Scientist: A leucine on one of the target's helices marks this site, with more hydrophobic side chains beside it and arginines and a lysine around them. The target is a bacterial transglutaminase-like domain-containing protein, and the design is an 81-residue minibinder.

The target sequence is: MESEEANQYLRPTLLLDYDNPEIKALVQQKGWHSLGSRSAQIDAVYTFVRDEILYGYSRSFSISGSHVLTTGYGNCLTKTTLLMTLLRAIGVPCRMKASMVDKVLHRGLLGPLAYRLSPNALYHGWVNMLYNGKWIEIGGHIVDRPYLQKLQAKYPDYMGSFYGYGIAVLNFRNPPIRWEEGDTFIQSKVRAGTLGTYDDPDSFFAEYPEAQQRTHGIRYQKILRPTLNKSIARLRDR

The starting binder is: GSRRSERRRLERKIRYYTRVLKRLIREYIEAYREFIEAKEANGGGSNEEVDDLEINVDQLFTAILMVFLYIIDLKKELKKV

In silico complex, binder last:
């Protein structure tokens, strides 16, 4: 059971392209296989994707893990693809979970009128990985700590739940983003409906082609993407 | 309801957002002047006030573009009615 099911969730795919030379070179360079426990290996891969791949919006969402690695930034869909690519590369079985999330996630990154006119719901994805016989939900990788720390510094006295600037959490001061052998989250508290569990991002985009098609127009390419990325960069550079 | 009712709804929206677009353009021009004046008063550098003014300029510019595209969408929809 474990070996056959685990093998299903270890396969490379078109998007989970861990046979790509750049992915292989990264894994070798980082020495993740040499770390002394599976938990340590997961921590290193997770922390790399969380903090070294910056929060930002890509030109396309159905892009490969190697492409995300090369560009150095991503959002919930694309950083999930890279994290799954690297987890499978080091032998950690994983699959994708998806939902819709409320546009309130983008509050503060868009001005009031642009926010009002933006789509009401967003496609969201995160990792479901197998660890010690249990399926762990990983969503804390999406927003890098340097960005989060700037946001927290912008609101130094704020306590409790926080929604906007790319995050949706119950505990703004200490969101559950550290790998401690359990679930991590940074965007989960505005869920608007489940879309299910998928073997890989390839199958998700096949079932929900609208998720990629949202990047095909002037509104995303020339307005929303540049605006979101500029707002994120401005906060990051404070 | 009817095609006539839908046509009137779309026409009212187009008029409304055209007025919004014109107001946003005026506000953008003034915000841009305020940003440039504050930046020059600060020796061409940045501080919290200059950054906040730039954010306002950027938000108005984005709003102009979004409203413009929405008007285009409404006009395309009206043509189908």
């Amino acid at each position: 059971m474990e070996s056959e099911e685990a093998n299903q969730y270890l396969r490379p795919t078109l998007l989970l392209d861990y046979d790509n030379p750049e992915i292989k070179a990264l894994v070798q360079q980082k020495g993740w296989h040499s770390l002394g426990s599976r938990s340590a290996q997961i921590d290193a891969v997770y922390t790399f994707v969380r903090d070294e791949i910056l929060y930002g919006y890509s030109r396309s969402f159905s892009i490969s893990g190697s492409h995300v690695l090369t560009t150095g930034y991503g959002n919930c869909l694309t950083k999930t693809t890279l994290l799954m690519t690297l987890l499978r590369a080091i032998g950690v079985p994983c699959r994708m979970k998806a939902s819709m999330v409320d546009k309130v996630l983008h509050r503060g990154l868009l001005g009031p009128l642009a926010y009002r006119l933006s789509p009401n719901a967003l496609y969201h994805g995160w990792v479901n990985m197998l660890y010690n016989g249990k399926w762990i939900e990983i969503g804390g990788h999406i927003v890098d700590r340097p960005y989060l720390q700037k946001l927290q510094a912008k609101y130094p006295d704020y306590m409790g739940s926080f929604y906007g600037y790319g995050i949706a959490v119950l505990n703004f001061r200490n969101p559950p983003i550290r790998w401690e052998e359990g679930d991590t989250f940074i965007q989960s508290k505005v869920r608007a409906g489940t879309l299910g569990t998928y073997d890989d991002p390839d199958s998700f985009f096949a079932e929900y082609p609208e998720a990629q098609q949202r990047t095909h127009g002037i509104r995303y390419q020339k307005i929303l993407r540049p605006t979101l990325n500029k707002s994120i960069a401005r906060l990051r550079d404070r | 309801g009817s095609r006539r009712s839908e046509r009137r709804r779309l026409e009212r929206k187009i008029r409304y957002y055209t007025r919004v677009l014109k107001r946003l353009i005026r506000e953008y021009i003034e915000a841009y002047r305020e940003f440039i004046e504050a930046k020059e008063a600060n020796g061409g550098g940045s501080n919290e006030e200059v950054d906040d003014l730039e954010i306002n300029v950027d938000q108005l510019f984005t709003a102009i573009l979004m409203v413009f595209l929405y008007i285009i969408d409404l006009k395309k929809e009206l043509k189908k009615v």

Colleague: The structures and outcomes here all come from computation, and none has been checked by experiment.

Scientist: Before I order Q59H/T62E, does it help or hurt binding?

Colleague: Predicted binding suffers, so the starting design stays. Both edits are on binder helix 2. His59 rests against the target's Gly111, as glutamine does. Glu62 keeps threonine's hydrogen bond to target Thr227, adds one to the Gly111 backbone and touches Ala114. Elsewhere, binder Glu54 gains a salt bridge to Lys230, but binder Leu24 and Leu69 lose Leu113 and Ile223, respectively. The lost hydrophobic packing may outweigh the polar gains.

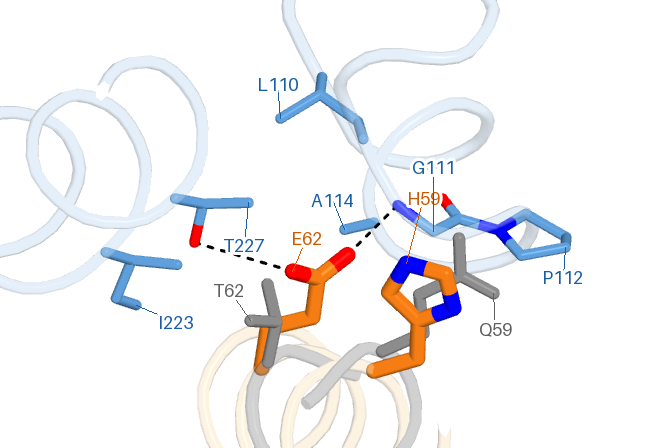
Q59H/T62E near target Gly111, Ala114 and Thr227, with old side chains gray, new ones orange and target residues blue. The close-ups each come from a single predicted structure, whose polar contacts are dashed; the discussion ignores those that don't recur across predictions.

Scientist: Is it true that E48D changes how well the binder binds?

Colleague: No, predicted binding is comparable, and the edit is left out. Neither acid makes a lasting target contact from this helix 2 position, so shortening it probably disturbs little.

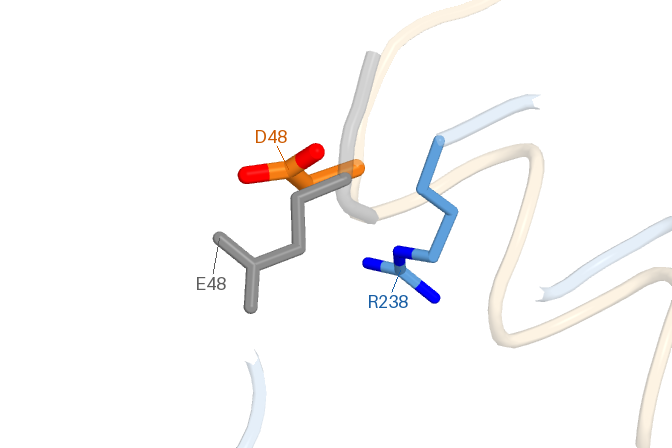
E48D with target Arg238.

Scientist: If we swap in A63M, does the binder hold on any differently?

Colleague: Yes, it is predicted to lose much of its hold, and the edit is dropped. Ala63 on helix 2 sits against the target's Leu113. With methionine, no reliable binding arrangement emerges, which suggests there is no room for a long side chain.

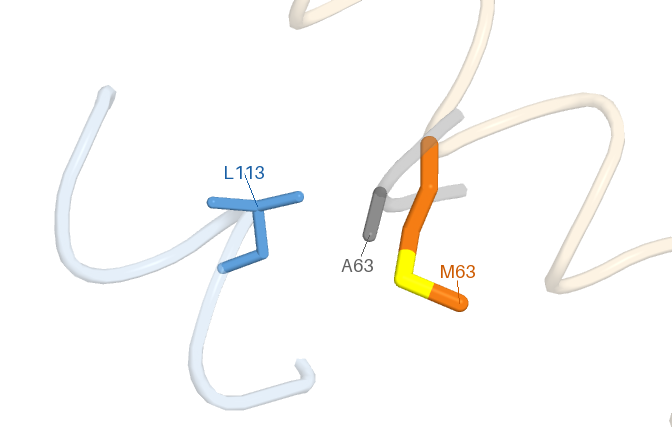
A63M beside target Leu113.

Scientist: Is complex formation favoured or disfavoured by V20I/A63G?

Colleague: Favoured, in the prediction, and this becomes the best design so far. Ile20 on helix 1 only grazes the target's Leu113, as valine does, while Gly63 touches it less than alanine. Binder Thr62 also loses Thr227, and binder Leu69 loses Ile223. These contacts don't explain the gain, and neither edit can take the credit alone.

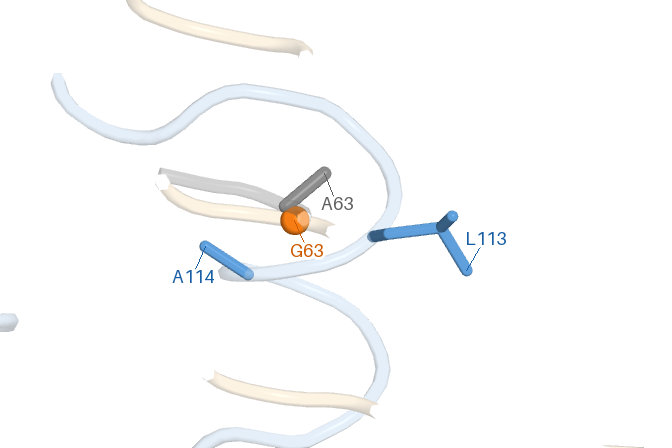
A63G beside target Leu113 and Ala114.

Scientist: Does the L69Y mutant bind more tightly or more loosely than that design?

Colleague: More loosely, by prediction, so leucine stays. Leu69 on helix 2 lies against the target's Arg219 and has a backbone hydrogen bond with it. Tyrosine keeps the bond but packs against Ile218 and Ile223 instead, while binder Thr62 regains contact with Thr227. Leucine may simply fit the arginine's aliphatic stem better.

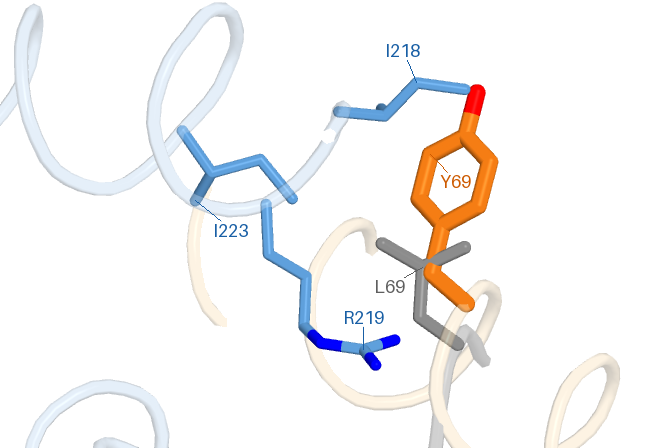
L69Y among target Ile218, Arg219 and Ile223.

Scientist: How should E54D/Y70T rank against the best design so far?

Colleague: Level with it in predicted binding, and it is not kept. On helix 2, Glu54 only brushes the target's Lys230 and Arg234, whereas Asp54 forms a salt bridge with Arg234. The small Thr70 gives up most of tyrosine's contact with target Leu117, and binder Met66 loses Leu224. Gain and loss may cancel.

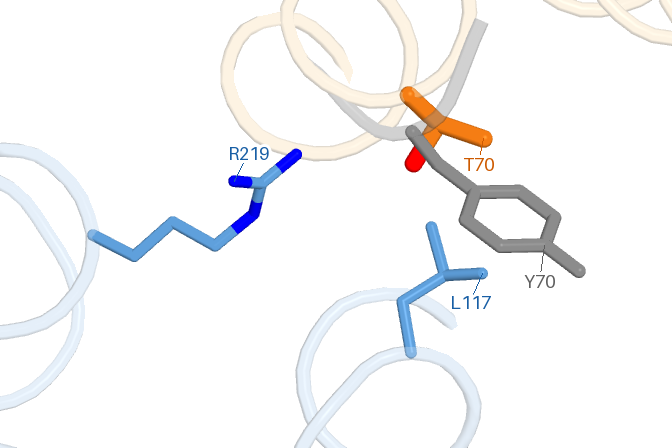
Y70T near target Leu117 and Arg219.

Scientist: Before G63M goes on the order sheet, what does it do to binding?

Colleague: Predicted binding suffers badly, so glycine stays. Gly63 just skims the target's Leu113, and methionine again leaves no dependable placement for the binder. Seeing this in both backgrounds supports the idea that helix 2 passes too close to Leu113 to allow bulk here.

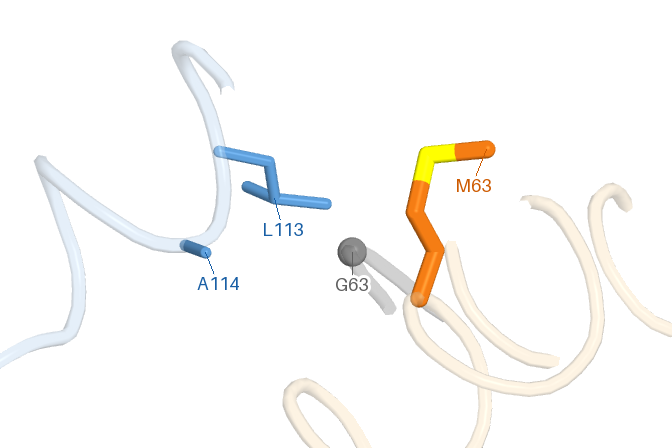
G63M beside target Leu113 and Ala114.

Scientist: Would it be true to say that L24K/L65Q alters binding?

Colleague: Yes, it is predicted to bind far more poorly and is discarded. Leu24 on helix 1 covers the target's Leu113, and Leu65 on helix 2 covers Ile223. The mutant has no trustworthy modelled complex. Burying charged or polar groups against hydrocarbon is costly, which is a likely cause, though either edit could be responsible.

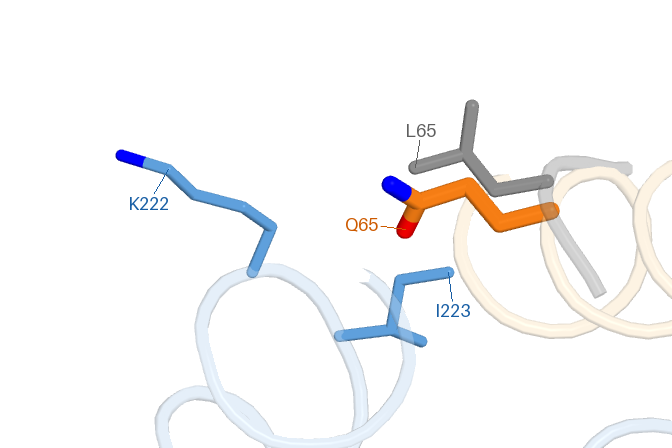
L65Q near target Lys222 and Ile223, with the mutant laid onto the earlier design's pose.

Scientist: With L65M/Y70W swapped in, does the hold change?

Colleague: Yes, the modelled hold weakens, and neither edit is kept. Met65 meets the target's Ile223 as leucine does, but Trp70 gives up tyrosine's packing against Leu117 and only brushes Arg219. Binder Met66 loses Leu224, while Thr62 picks up target Thr227. The larger ring may fit poorly, but its effect isn't isolated.

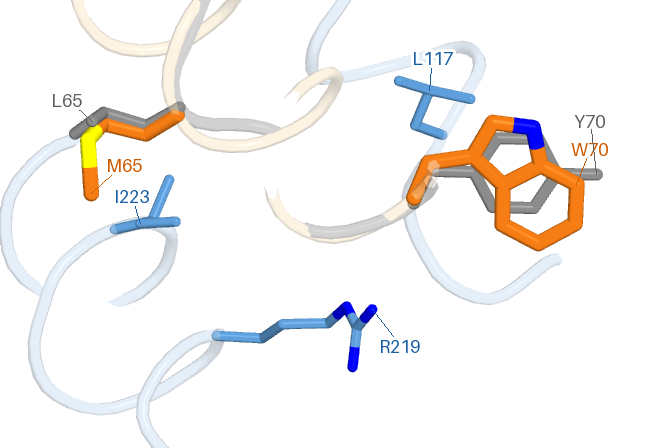
L65M/Y70W with target Leu117, Arg219 and Ile223.

Scientist: Does D58E favour or disfavour the complex?

Colleague: Neither, as computed, so aspartate stays. Asp58 on helix 2 forms salt bridges with the target's Lys230 and Arg234. Glutamate keeps them and adds packing against Lys230. Those long, flexible partners can probably adjust to either acid.

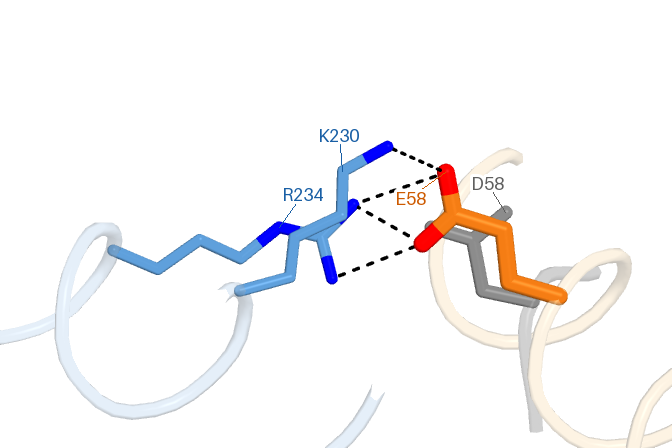
D58E with target Lys230 and Arg234.

Scientist: Does Y16E/L24H bind more tightly or more loosely than the best design so far?

Colleague: More tightly, the prediction says, and both helix 1 edits carry forward. Glu16, like tyrosine, scarcely reaches the target's Arg116, and His24 lies against Leu113 as leucine does. Their neighbours change more: binder Tyr17 gains a hydrogen bond to Arg116, and Ile20 settles onto Leu113. Helix 1 may seat better, perhaps helped by an acid near the arginine.

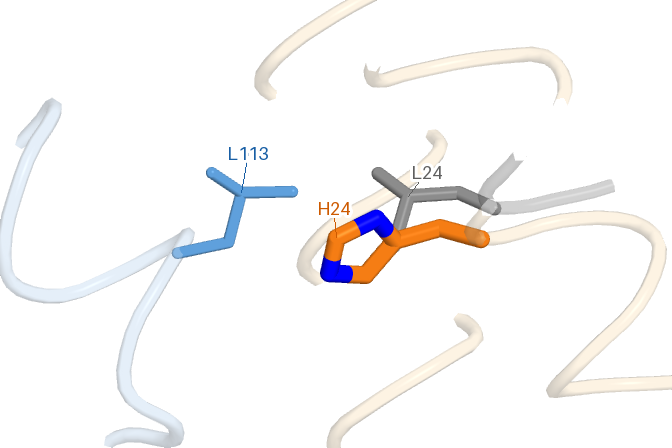
L24H beside target Leu113.

Scientist: Where does I20V/H24L rank against that design?

Colleague: Below it in predicted binding, so Ile20 and His24 stay. Leu24 still meets the target's Leu113, but the shorter Val20 hardly reaches it. Binder Met66 loses Leu224 and Val67 loses Leu117, although binder Glu54 gains a salt bridge to Lys230 and Thr62 gains Ile223. Since Glu16 is unchanged, at least one of positions 20 and 24 appears to matter.

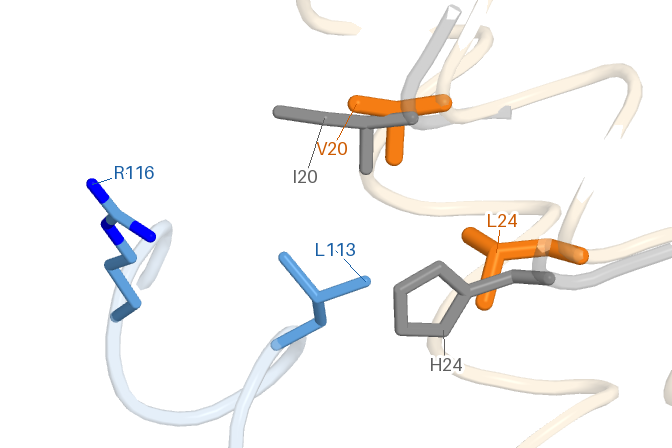
I20V/H24L near target Leu113 and Arg116.

Scientist: If I order I55Y/T62S, should I expect it to help or hurt?

Colleague: Expect it to be essentially neutral, and it is not adopted. On helix 2, Tyr55 keeps isoleucine's packing against the target's Arg234 and adds packing and a hydrogen bond with Ser231. Ser62, like threonine, only skims the target. Arg234 trades its salt bridge with binder Asp58 for one with Asp52, so the contacts seem to rearrange without net benefit.

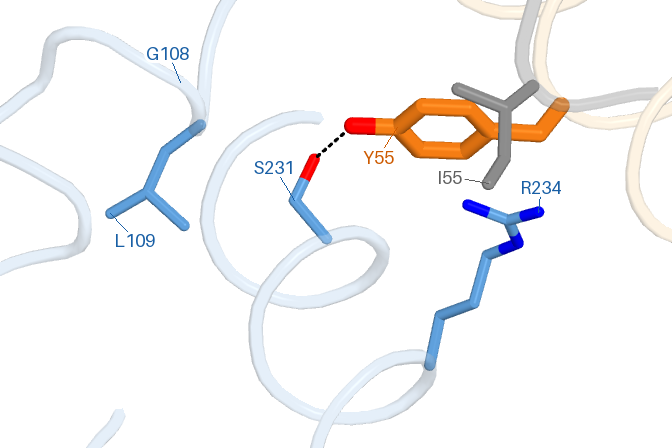
I55Y near target Ser231 and Arg234.

Scientist: Is it true that Y17E/L69K binds differently from the best design so far?

Colleague: Yes, far more poorly in the prediction, and it is dropped. Binder Tyr17 and Leu69 normally lie against the target's Arg116 and Arg219. The mutant docks differently, with Glu17 pairing with target Lys189, and Lys69 pairing with target Asp102 and touching Ala192. These salt bridges apparently cannot make up for the original fit.

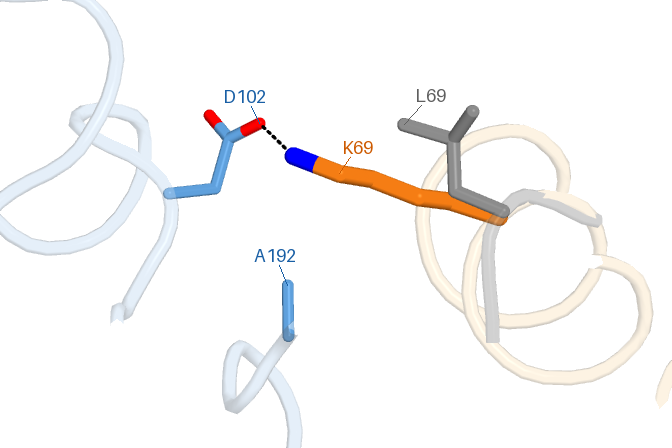
L69K with target Asp102 and Ala192, with the old binder laid onto the new pose.

Scientist: If we swap in H24A, is the hold any different?

Colleague: Yes, it is predicted to hold on better, and Ala24 carries forward. Histidine presses against the target's Leu113, whereas alanine hardly touches it. Less contact wins here, perhaps because a small side chain eases crowding or avoids partly burying a polar ring.

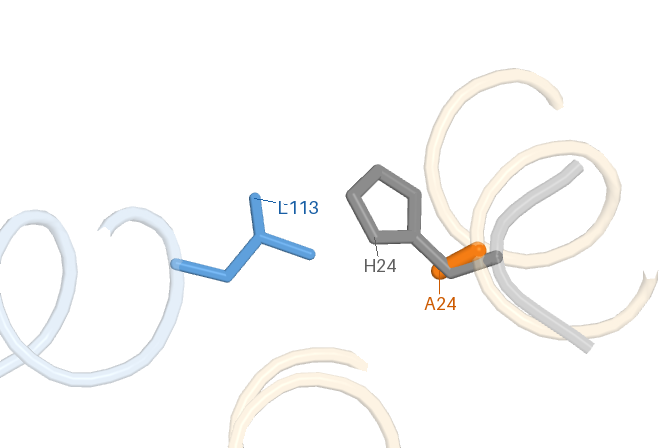
H24A beside target Leu113.

Scientist: Is formation of the complex favoured or disfavoured by Y17F/T62S?

Colleague: Neither, in the model, so it is set aside. Phe17 still lies against the target's Arg116 but loses the hydrogen bond and the Leu117 contact. Ser62 meets target Thr227 where threonine meets Ile223. Binder Asp51 takes over the Arg234 salt bridge from Asp58, which now packs against Lys230, and binder Gln59 bonds to the Leu109 backbone. These shifts may offset each other.

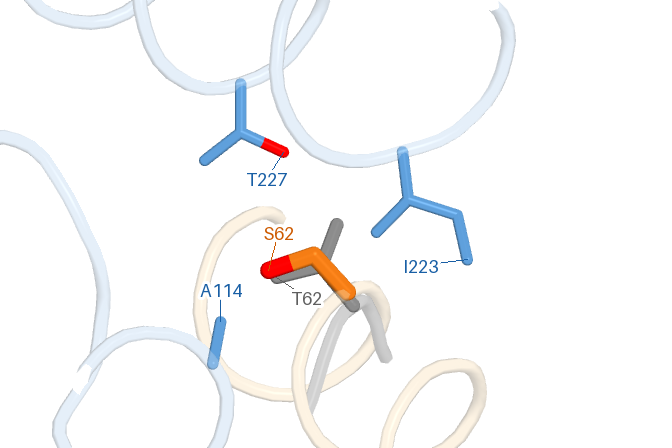
T62S among target Ala114, Ile223 and Thr227.

Scientist: Is binding tighter or looser with E16K/Y17F?

Colleague: It is predicted to bind about as well, and is not kept. In the best design so far, Glu16 has a salt bridge to the target's Arg116, and Lys16 puts a positive charge there instead. Phe17 loses the hydrogen bond but keeps packing against Arg116 and Leu117. Neither polar interaction seems essential, possibly because water competes for them.

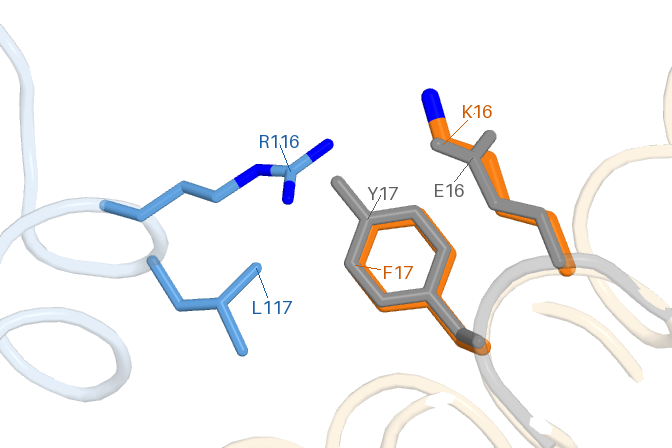
E16K/Y17F near target Arg116 and Leu117.

Scientist: How does I20Y/D73I rank against the best design so far?

Colleague: Far below it in predicted binding, so it is rejected. Tyr20 keeps isoleucine's contact with the target's Leu113 and adds packing and a hydrogen bond with Arg116. On helix 2, Ile73 loses aspartate's salt bridge to target Arg219 and finds no lasting partner, and binder Leu69 loses its backbone hydrogen bond with that arginine. Releasing Arg219 is a plausible cause, though bulk at position 20 may contribute.

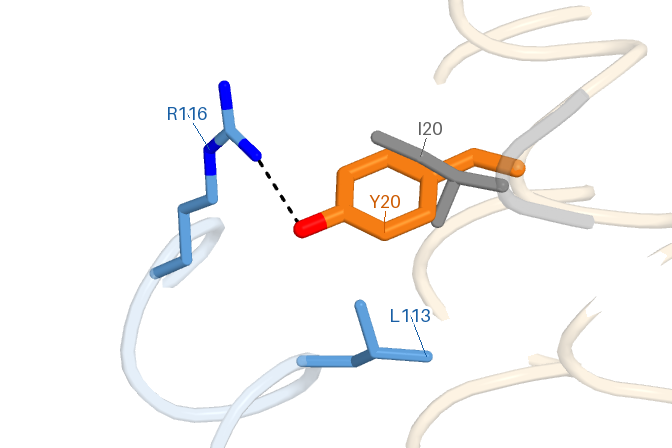
I20Y with target Leu113 and Arg116.

Scientist: Which design is best overall?

Colleague: The one carrying Y16E/V20I/L24A/A63G relative to the start. It is predicted to bind far better than the starting design, and its interface is modelled with confidence.

Its sequence is: GSRRSERRRLERKIREYTRILKRAIREYIEAYREFIEAKEANGGGSNEEVDDLEINVDQLFTGILMVFLYIIDLKKELKKV

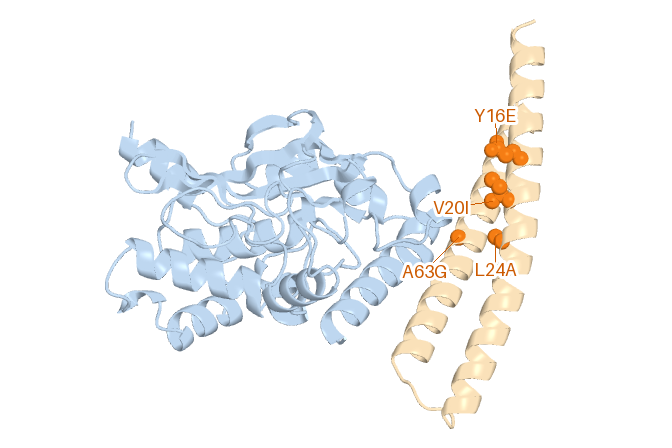
The whole final complex, with the target pale blue, the binder pale orange and the side chains that differ from the start as orange spheres.

Scientist: What does this target want from a binder?

Colleague: The predictions favour a hydrophobic face that leaves room for the target's Leu113. That means small residues at binder positions 24 and 63, with Ile20 and Val67 packing against that leucine. Binder Met66 spans the target's Ala114, Leu117, Ile223 and Leu224. Binder Thr62 and Leu65 cover Ile223, Tyr70 meets Leu117, and an aromatic ring at position 17 lies along Arg116.

Around that face, the favoured design sets acids against the target's basic residues. Binder Asp73 pairs with Arg219, supported by Leu69, and either acid at position 58 reaches Lys230 and Arg234. Binder Glu16, Glu48 and Glu54 also form salt bridges, though mutants altering them show little predicted change.

The predictions argue most directly against methionine at binder position 63, and also against tyrosine at 69. From combined edits, they caution against lysine at 24 with glutamine at 65, charges at 17 and 69, and tyrosine at 20 with loss of the acid at 73. Q59H/T62E and L65M/Y70W are also disfavoured, though less severely. Throughout, fit appears to matter more than added contacts.